Client: The target is an ArsR regulatory protein from candidate-phyla bacteria: MKKDYELLNKLKALSDGTRLEIVALLIEKKMCVCELSKILNMSQPRVSRHLKILTDSGILDYEKTAQKVFYSVKRKDPLNEKFFKIIKGERREKRKNKNSICLC

The starting nanobody is: QVQLVESGGGLVQAEGSLRLSCLVSGDTSDLYLLGWYRQAPGKQREFVARILGDWFKRYADSVRGRFTISKDNSKKTLYLQMGSLQPEDTAVYYCRLAYRGAYWGQGTQVTVSS

The two are predicted to dock like this:
């Protein structure tokens, strides 16, 4: 019962091209809204709306540090990990530039 | 380092077709999120199409059904097949790779005459 609603909510959250792109980016590293806004060429309010949907579904986590909010994919969730594998597309090569800083 | 070079722009009559190409060079192991944007004179740059990985594509409403995005990983090239072109499609078209920020090409001019 609860597991059925969890799957449905996550599928609904992922049924959007922009939200799939956001998850793909956050699989690599955590990012703030302004960084995602720049990468997606999309306003911060629009990005924040997508982030809220993804967070409410349990796909993303966030942490507030000083005046910035950093979003990340929620690991150690068996259902999420299945979705992340699909979104990642079985990529084997590790990215070498994982230490990016929020550039606003 | 990654560099993006667009080609295939030009002058075409309304209802015509054009295929844009974008060659990705440098460290190309990351062709994961590629897209096309355009900027018409006096307007802001706008999203046209994006492809994530090999399998899902997204289009602006104004081009849905007329434009097709595709990618050839072996040639490291992104494509935009544009059909049923209208004067409103006149713009400079930019290729973009979204990885650790953004990489942009120099743009290629598309002009659609009535």
């Amino acid at each position: 019962m609860k597991k059925d609603y969890e799957l449905l909510n996550k599928l609904k959250a992922l049924s959007d091209g922009t939200r799939l792109e956001i998850v793909a980016l956050l699989i690599e590293k955590k990012m703030c809204v302004c960084e995602l806004s720049k990468i997606l060429n999309m306003s911060q309010p629009r990005v924040s709306r997508h982030l809220k949907i993804l967070t409410d579904s349990g796909i993303l986590d966030y942490e507030k540090t000083a005046q910035k909010v950093f979003y990340s994919v929620k690991r150690k969730d068996p259902l999420n990990e299945k979705f992340f594998k699909i979104i990642k597309g079985e990529r084997r090569e590790k990215r070498k530039n994982k230490n990016s800083i929020c550039l606003c | 380092q990654v560099q993006l070079v667009e080609s295939g722009g030009g002058l075409v009559q309304a209802e015509g077709s054009l295929r844009l190409s974008c060659l990705v060079s440098g460290d190309t192991s990351d062709l994961y999120l590629l897209g096309w944007y355009r900027q018409a004179p006096g307007k802001q740059r706008e999203f046209v199409a994006r492809i994530l990985g090999d399998w899902f594509k997204r289009y602006a409403d104004s081009v849905r059904g007329r434009f097709t995005i595709s990618k050839d990983n072996s040639k490291k090239t992104l494509y935009l097949q544009m059909g049923s072109l209208q004067p409103e499609d006149t713009a400079v078209y930019y290729c973009r790779l979204a990885y650790r920020g953004a990489y942009w090409g120099q743009g290629t001019q598309v002009t659609v005459s009535s």

Where do they meet?

Consultant: Mostly along target helices. Numbering sequentially along each chain, the binder's CDR2 covers target G17, T18, L20, E21, A24 and I87. CDR1 reaches target R91, framework Y37 meets target N41, and CDR3 holds the backbone of target K38 and I39. All structures and effects on binding here are computed, not measured.

Client: Call the best design so far the reference. The first step is R58→T with G101→F. Binder R58 rests on target G17 and hydrogen-bonds to T18; G101 has no steady contact. Is this likely to strengthen binding?

Consultant: No, it probably weakens it. No reliable pose emerges, so contacts cannot tell us which mutation is responsible.

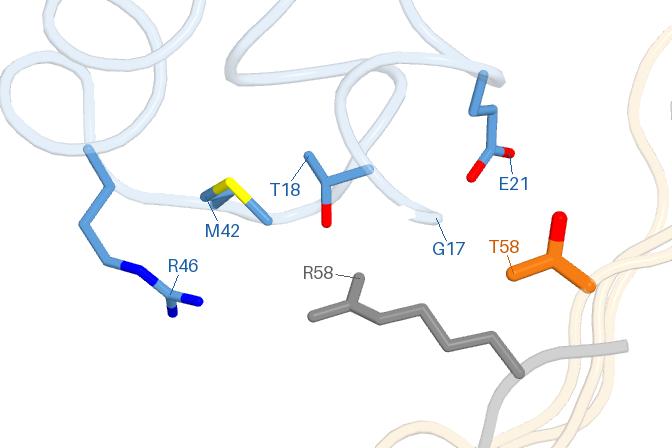
R58→T, with the old side chain gray, the new one orange, and target residues including G17, T18 and E21 blue. Only one of the repeated predictions is pictured each time, with dashes for its possible hydrogen bonds; the discussion ignores those that don't recur across predictions.

Client: Binder L33 grazes target E21. Which way does L33→K shift predicted affinity?

Consultant: Downward; affinity likely drops. The pose is again uncertain, though a charge may be unwelcome in place of this hydrophobic side chain.

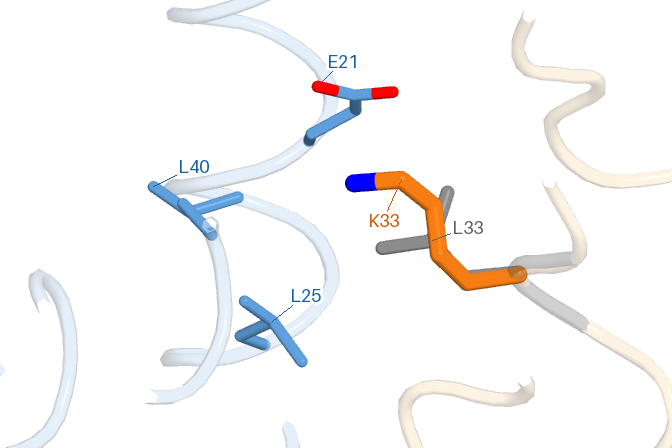
L33→K, laid onto the reference pose, with target E21, L25 and L40.

Client: Binder Y99 and R100, in CDR3, make no steady contact. How does Y99→W with R100→E stack up against the reference?

Consultant: Ahead of it in predicted binding, so both carry forward. W99 spreads over target L25, E28, K29, M31, I39 and R95, while E100 only brushes target K98. The larger ring plausibly covers more hydrophobic surface, though neither mutation is tested alone.

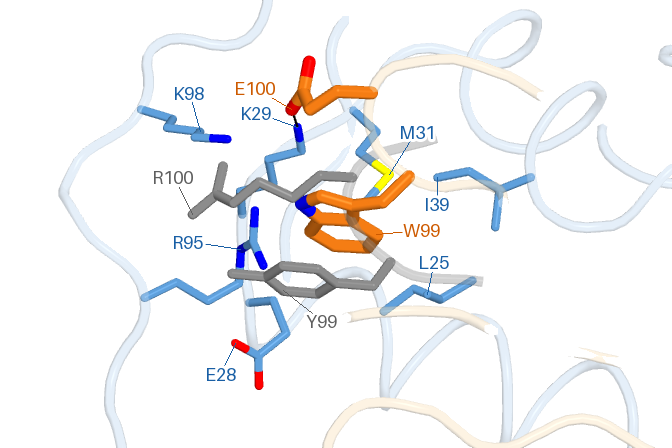
Y99→W and R100→E with target L25, E28, K29, M31, I39, R95 and K98.

Client: Nearby, binder A102 also lacks a steady partner. Is A102→I likely to strengthen binding?

Consultant: Yes, likely, and it joins the reference. I102 lies against target K38, presumably reaching the hydrocarbon stretch of that lysine. Binder D30 also switches its salt bridge from target R95 to R91.

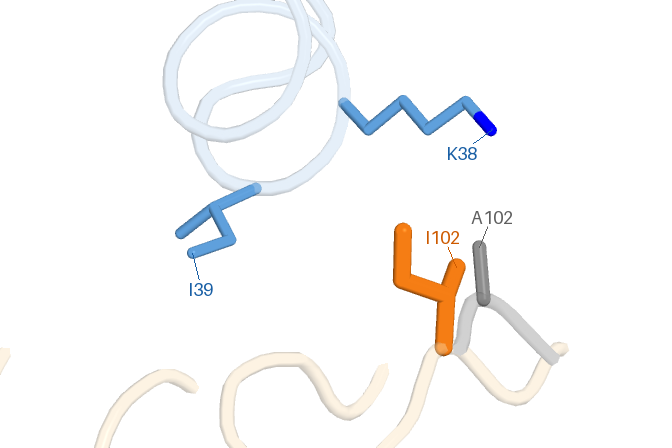
A102→I with target K38 and I39.

Client: Binder L33 now touches target I39, and R50 in CDR2 forms a salt bridge with target E21. Predict the direction for L33→I with R50→S.

Consultant: Downward; affinity likely drops sharply. I33 meets target L25 instead, S50 hardly reaches E21, and binder R58 loses its hydrogen bond to target T18. The lost charge pair is a plausible cause, but L33→I may contribute.

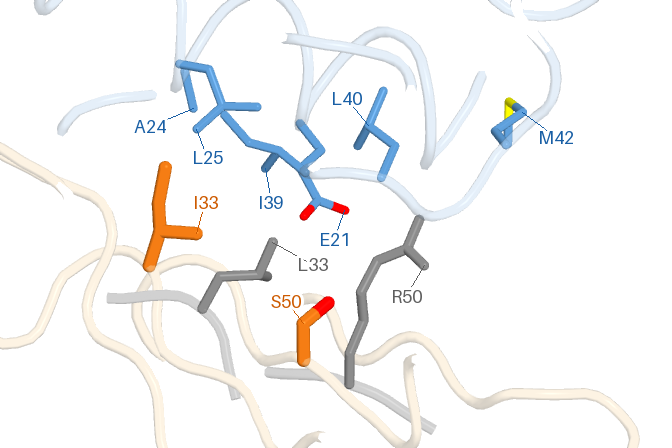
L33→I and R50→S with target E21, L25, I39 and L40.

Client: Binder F56, in CDR2, lies on target G17, L20 and E21, and I102 on target K38. How does F56→I with I102→G compare?

Consultant: Behind the reference in predicted binding. I56 only skims target L20, E21, A24 and I87, and G102 lets go of K38. Both mutations remove packing, so this step cannot divide the blame.

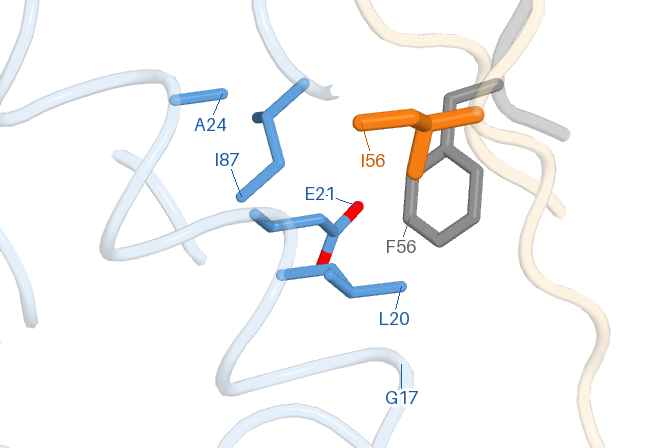
F56→I with target G17, L20, E21, A24 and I87.

Client: Next come F56→R, R58→K and W99→Y. Binder F56 has those same contacts, R58 engages target G17, T18 and E21, and W99 covers target L25, E28, K29, M31 and I39. Are these mutations predicted to strengthen binding?

Consultant: No, they are predicted to weaken it greatly. R56 has no steady contact, K58 keeps the T18 hydrogen bond but loses the E21 salt bridge, and Y99 retains only L25 and M31. Any of these losses could matter.

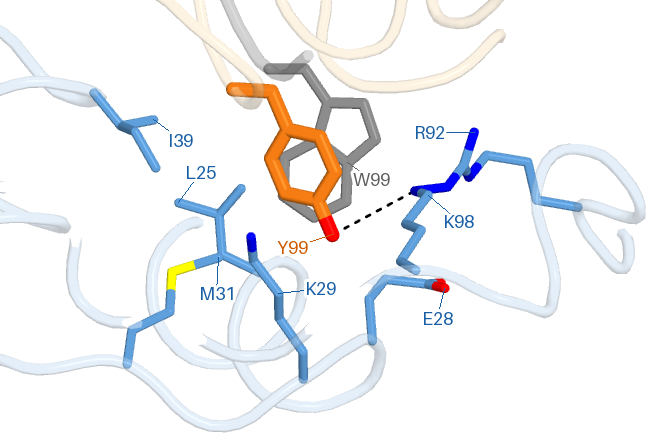
W99→Y with target L25, E28, K29, M31 and I39.

Client: Binder L31 in CDR1 and G53 in CDR2 have no steady partners, while F56 still lies on target G17, L20 and E21. Where do L31→V, G53→R and F56→I together send predicted affinity?

Consultant: Upward; affinity likely rises, and all three enter the reference. V31 touches target E28. R53 forms a salt bridge with E28, hydrogen-bonds to the backbone of target A24 and leans on target K88. I56 again makes only light contact. Binder Y37 and W55 gain hydrogen bonds to target N41 and the I87 backbone, respectively. The arginine is an attractive explanation, but its effect is not isolated.

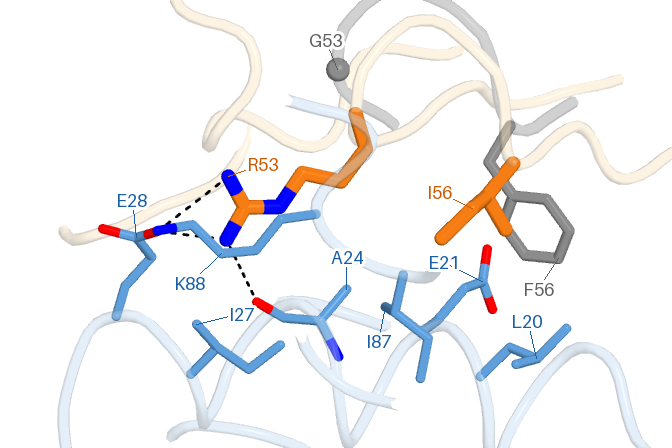
F56→I and G53→R with target L20, E21, A24, E28, I87 and K88.

Client: Binder L52, in CDR2, nestles against target E21, A24 and L25. How does L52→Y stack up?

Consultant: Far behind the reference in predicted binding. Y52 keeps A24 and L25 but loses E21, and those new hydrogen bonds from binder Y37 and W55 disappear. The ring may be too bulky, nudging its neighbours out of position.

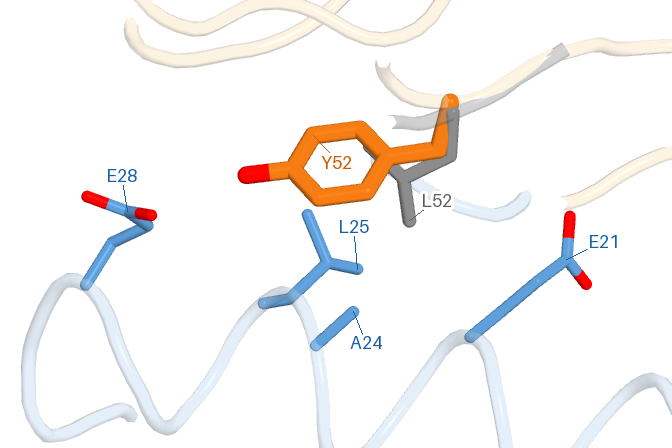
L52→Y with target E21, A24, L25 and E28.

Client: Binder I102 rests on target K38. Is I102→F likely to strengthen binding?

Consultant: No, it probably weakens it. F102 touches target I39 as well as K38, while binder R58 loses its hydrogen bond to the backbone of target G17. The local contacts do not explain the decline.

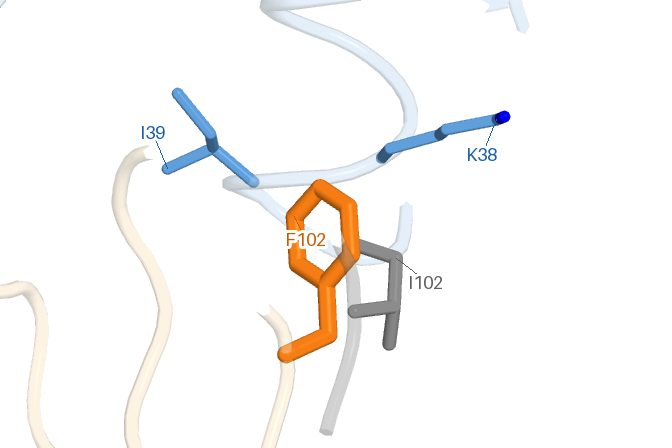
I102→F with target K38 and I39.

Client: Binder L33, in CDR1, now sits against target I39 and L40. Predict the direction for L33→P.

Consultant: Downward; affinity likely drops. P33 keeps I39 but trades L40 for target L25, and binder R50 and R53 lose packing against target E21 and E28. Proline's short, constrained ring may fit less well than leucine.

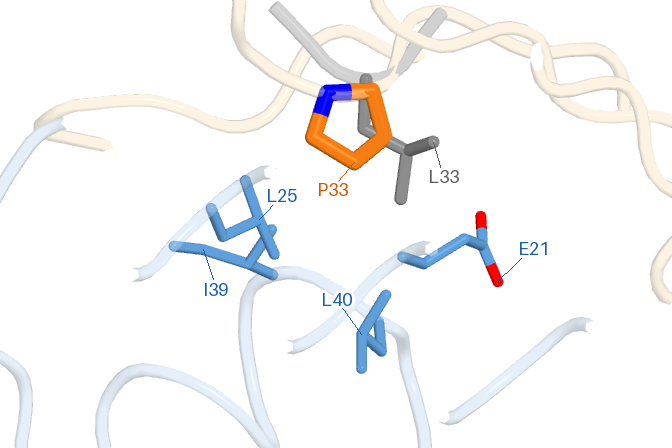
L33→P with target E21, L25, I39 and L40.

Client: Back to binder L52, on target E21, A24 and L25. How does L52→G compare with the reference?

Consultant: Far behind it, by prediction. G52 has no steady contact, and binder R58 loses its bond to the target G17 backbone. Removing the side chain probably leaves a gap against the helix.

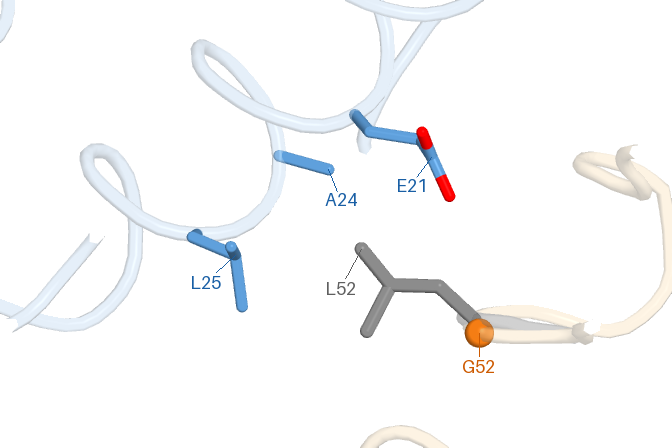
L52→G with target E21, A24 and L25.

Client: Binder R58 hydrogen-bonds to target G17 and T18 and pairs with E21; A98 in CDR3 touches target I39. Is R58→N with A98→W likely to strengthen binding?

Consultant: No, it probably weakens it greatly. N58 hydrogen-bonds to T18 and E21 but lacks the salt bridge and the G17 backbone bond. W98 adds target L25, while binder V31 and L33 lose target E28 and L40, respectively. Lost charge, crowding or both could be responsible.

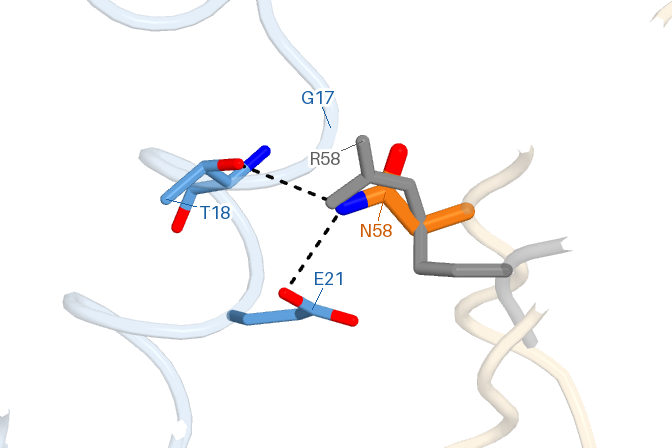
R58→N with target G17, T18 and E21.

Client: Binder R96, in CDR3, hydrogen-bonds to the backbone of target K38 and I39, and I102 touches K38. Which way does R96→K with I102→T move modelled affinity?

Consultant: Downward; affinity likely falls steeply. K96 merely brushes target N41, and T102 has no steady contact. Arginine's branched tip can span neighbouring carbonyls in a way lysine may not, though the packing lost at binder position 102 could also count.

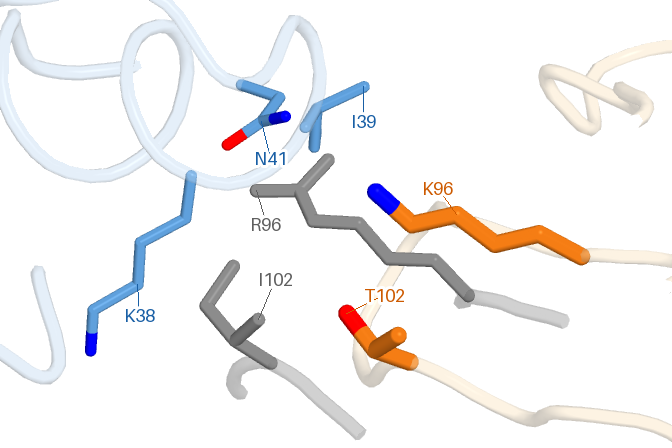
R96→K and I102→T with target K38, I39 and N41.

Client: How does L52→N stack up, replacing the binder leucine that contacts target E21, A24 and L25?

Consultant: Far behind the reference in modelled binding. N52 only grazes A24 and L25, and binder R53 loses packing on target E28 and K88. Asparagine is near leucine in size but polar, suggesting that this spot needs hydrophobicity as well as fit.

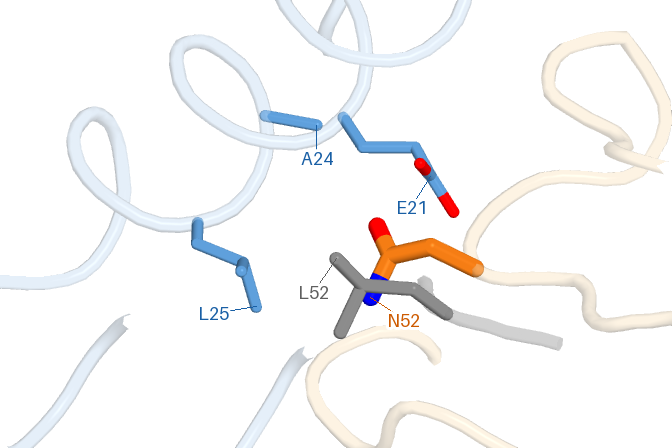
L52→N with target E21, A24 and L25.

Client: Binder A98 sits on target I39. Is A98→P likely to strengthen binding?

Consultant: No, it probably weakens it substantially. P98 still touches I39, but binder W99 loses target L25 and E28. Proline may reshape CDR3 and displace the tryptophan.

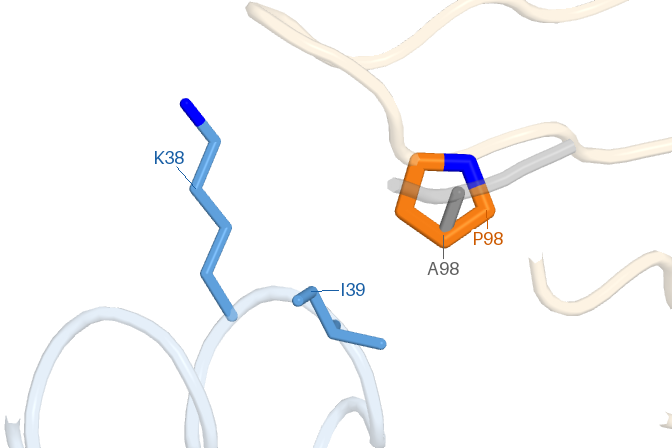
A98→P with target K38 and I39.

Client: Which design comes out best overall?

Consultant: The one carrying L31→V, G53→R, F56→I, Y99→W, R100→E and A102→I. It has a confidently modelled interface and is predicted to bind far better than the start: QVQLVESGGGLVQAEGSLRLSCLVSGDTSDVYLLGWYRQAPGKQREFVARILRDWIKRYADSVRGRFTISKDNSKKTLYLQMGSLQPEDTAVYYCRLAWEGIYWGQGTQVTVSS

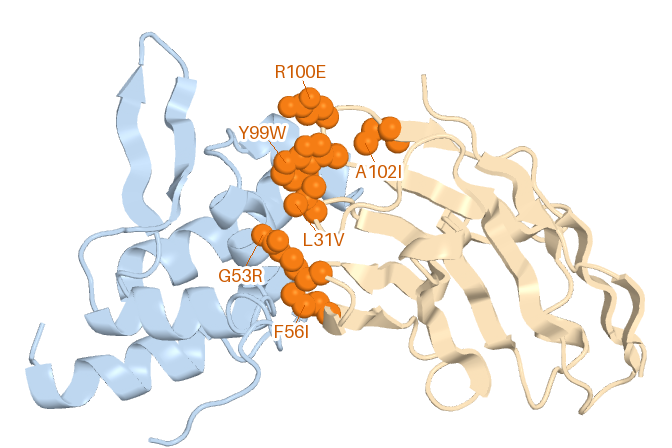
The whole final complex, with the target pale blue, the binder pale orange, and side chains that differ from the start as orange spheres.

Client: So what does this target want from a binder?

Consultant: In CDR2, the predictions favor a medium-sized hydrophobic residue surrounded by arginines. Binder L52 fits against target A24 and L25, R50 and R58 pair with target E21, and R53 pairs with target E28. Binder W55 holds target I87, while framework Y37 hydrogen-bonds to target N41.

In CDR3, they favor R96 for the backbone of target K38 and I39, a small A98 against I39, a broad aromatic W99 over target L25 and M31, and an aliphatic I102 on K38. Binder E100 adds a salt bridge to target K29. In CDR1, V31 meets target E28, and hydrophobic L33 covers target I39 and L40.

The clearest predicted liabilities come from single binder mutations: tyrosine, glycine or asparagine at 52, lysine or proline at 33, proline at 98, and phenylalanine at 102. The predictions also favor keeping the arginines at 50, 58 and 96, even over lysine at the latter two, although that evidence comes only from combined mutations.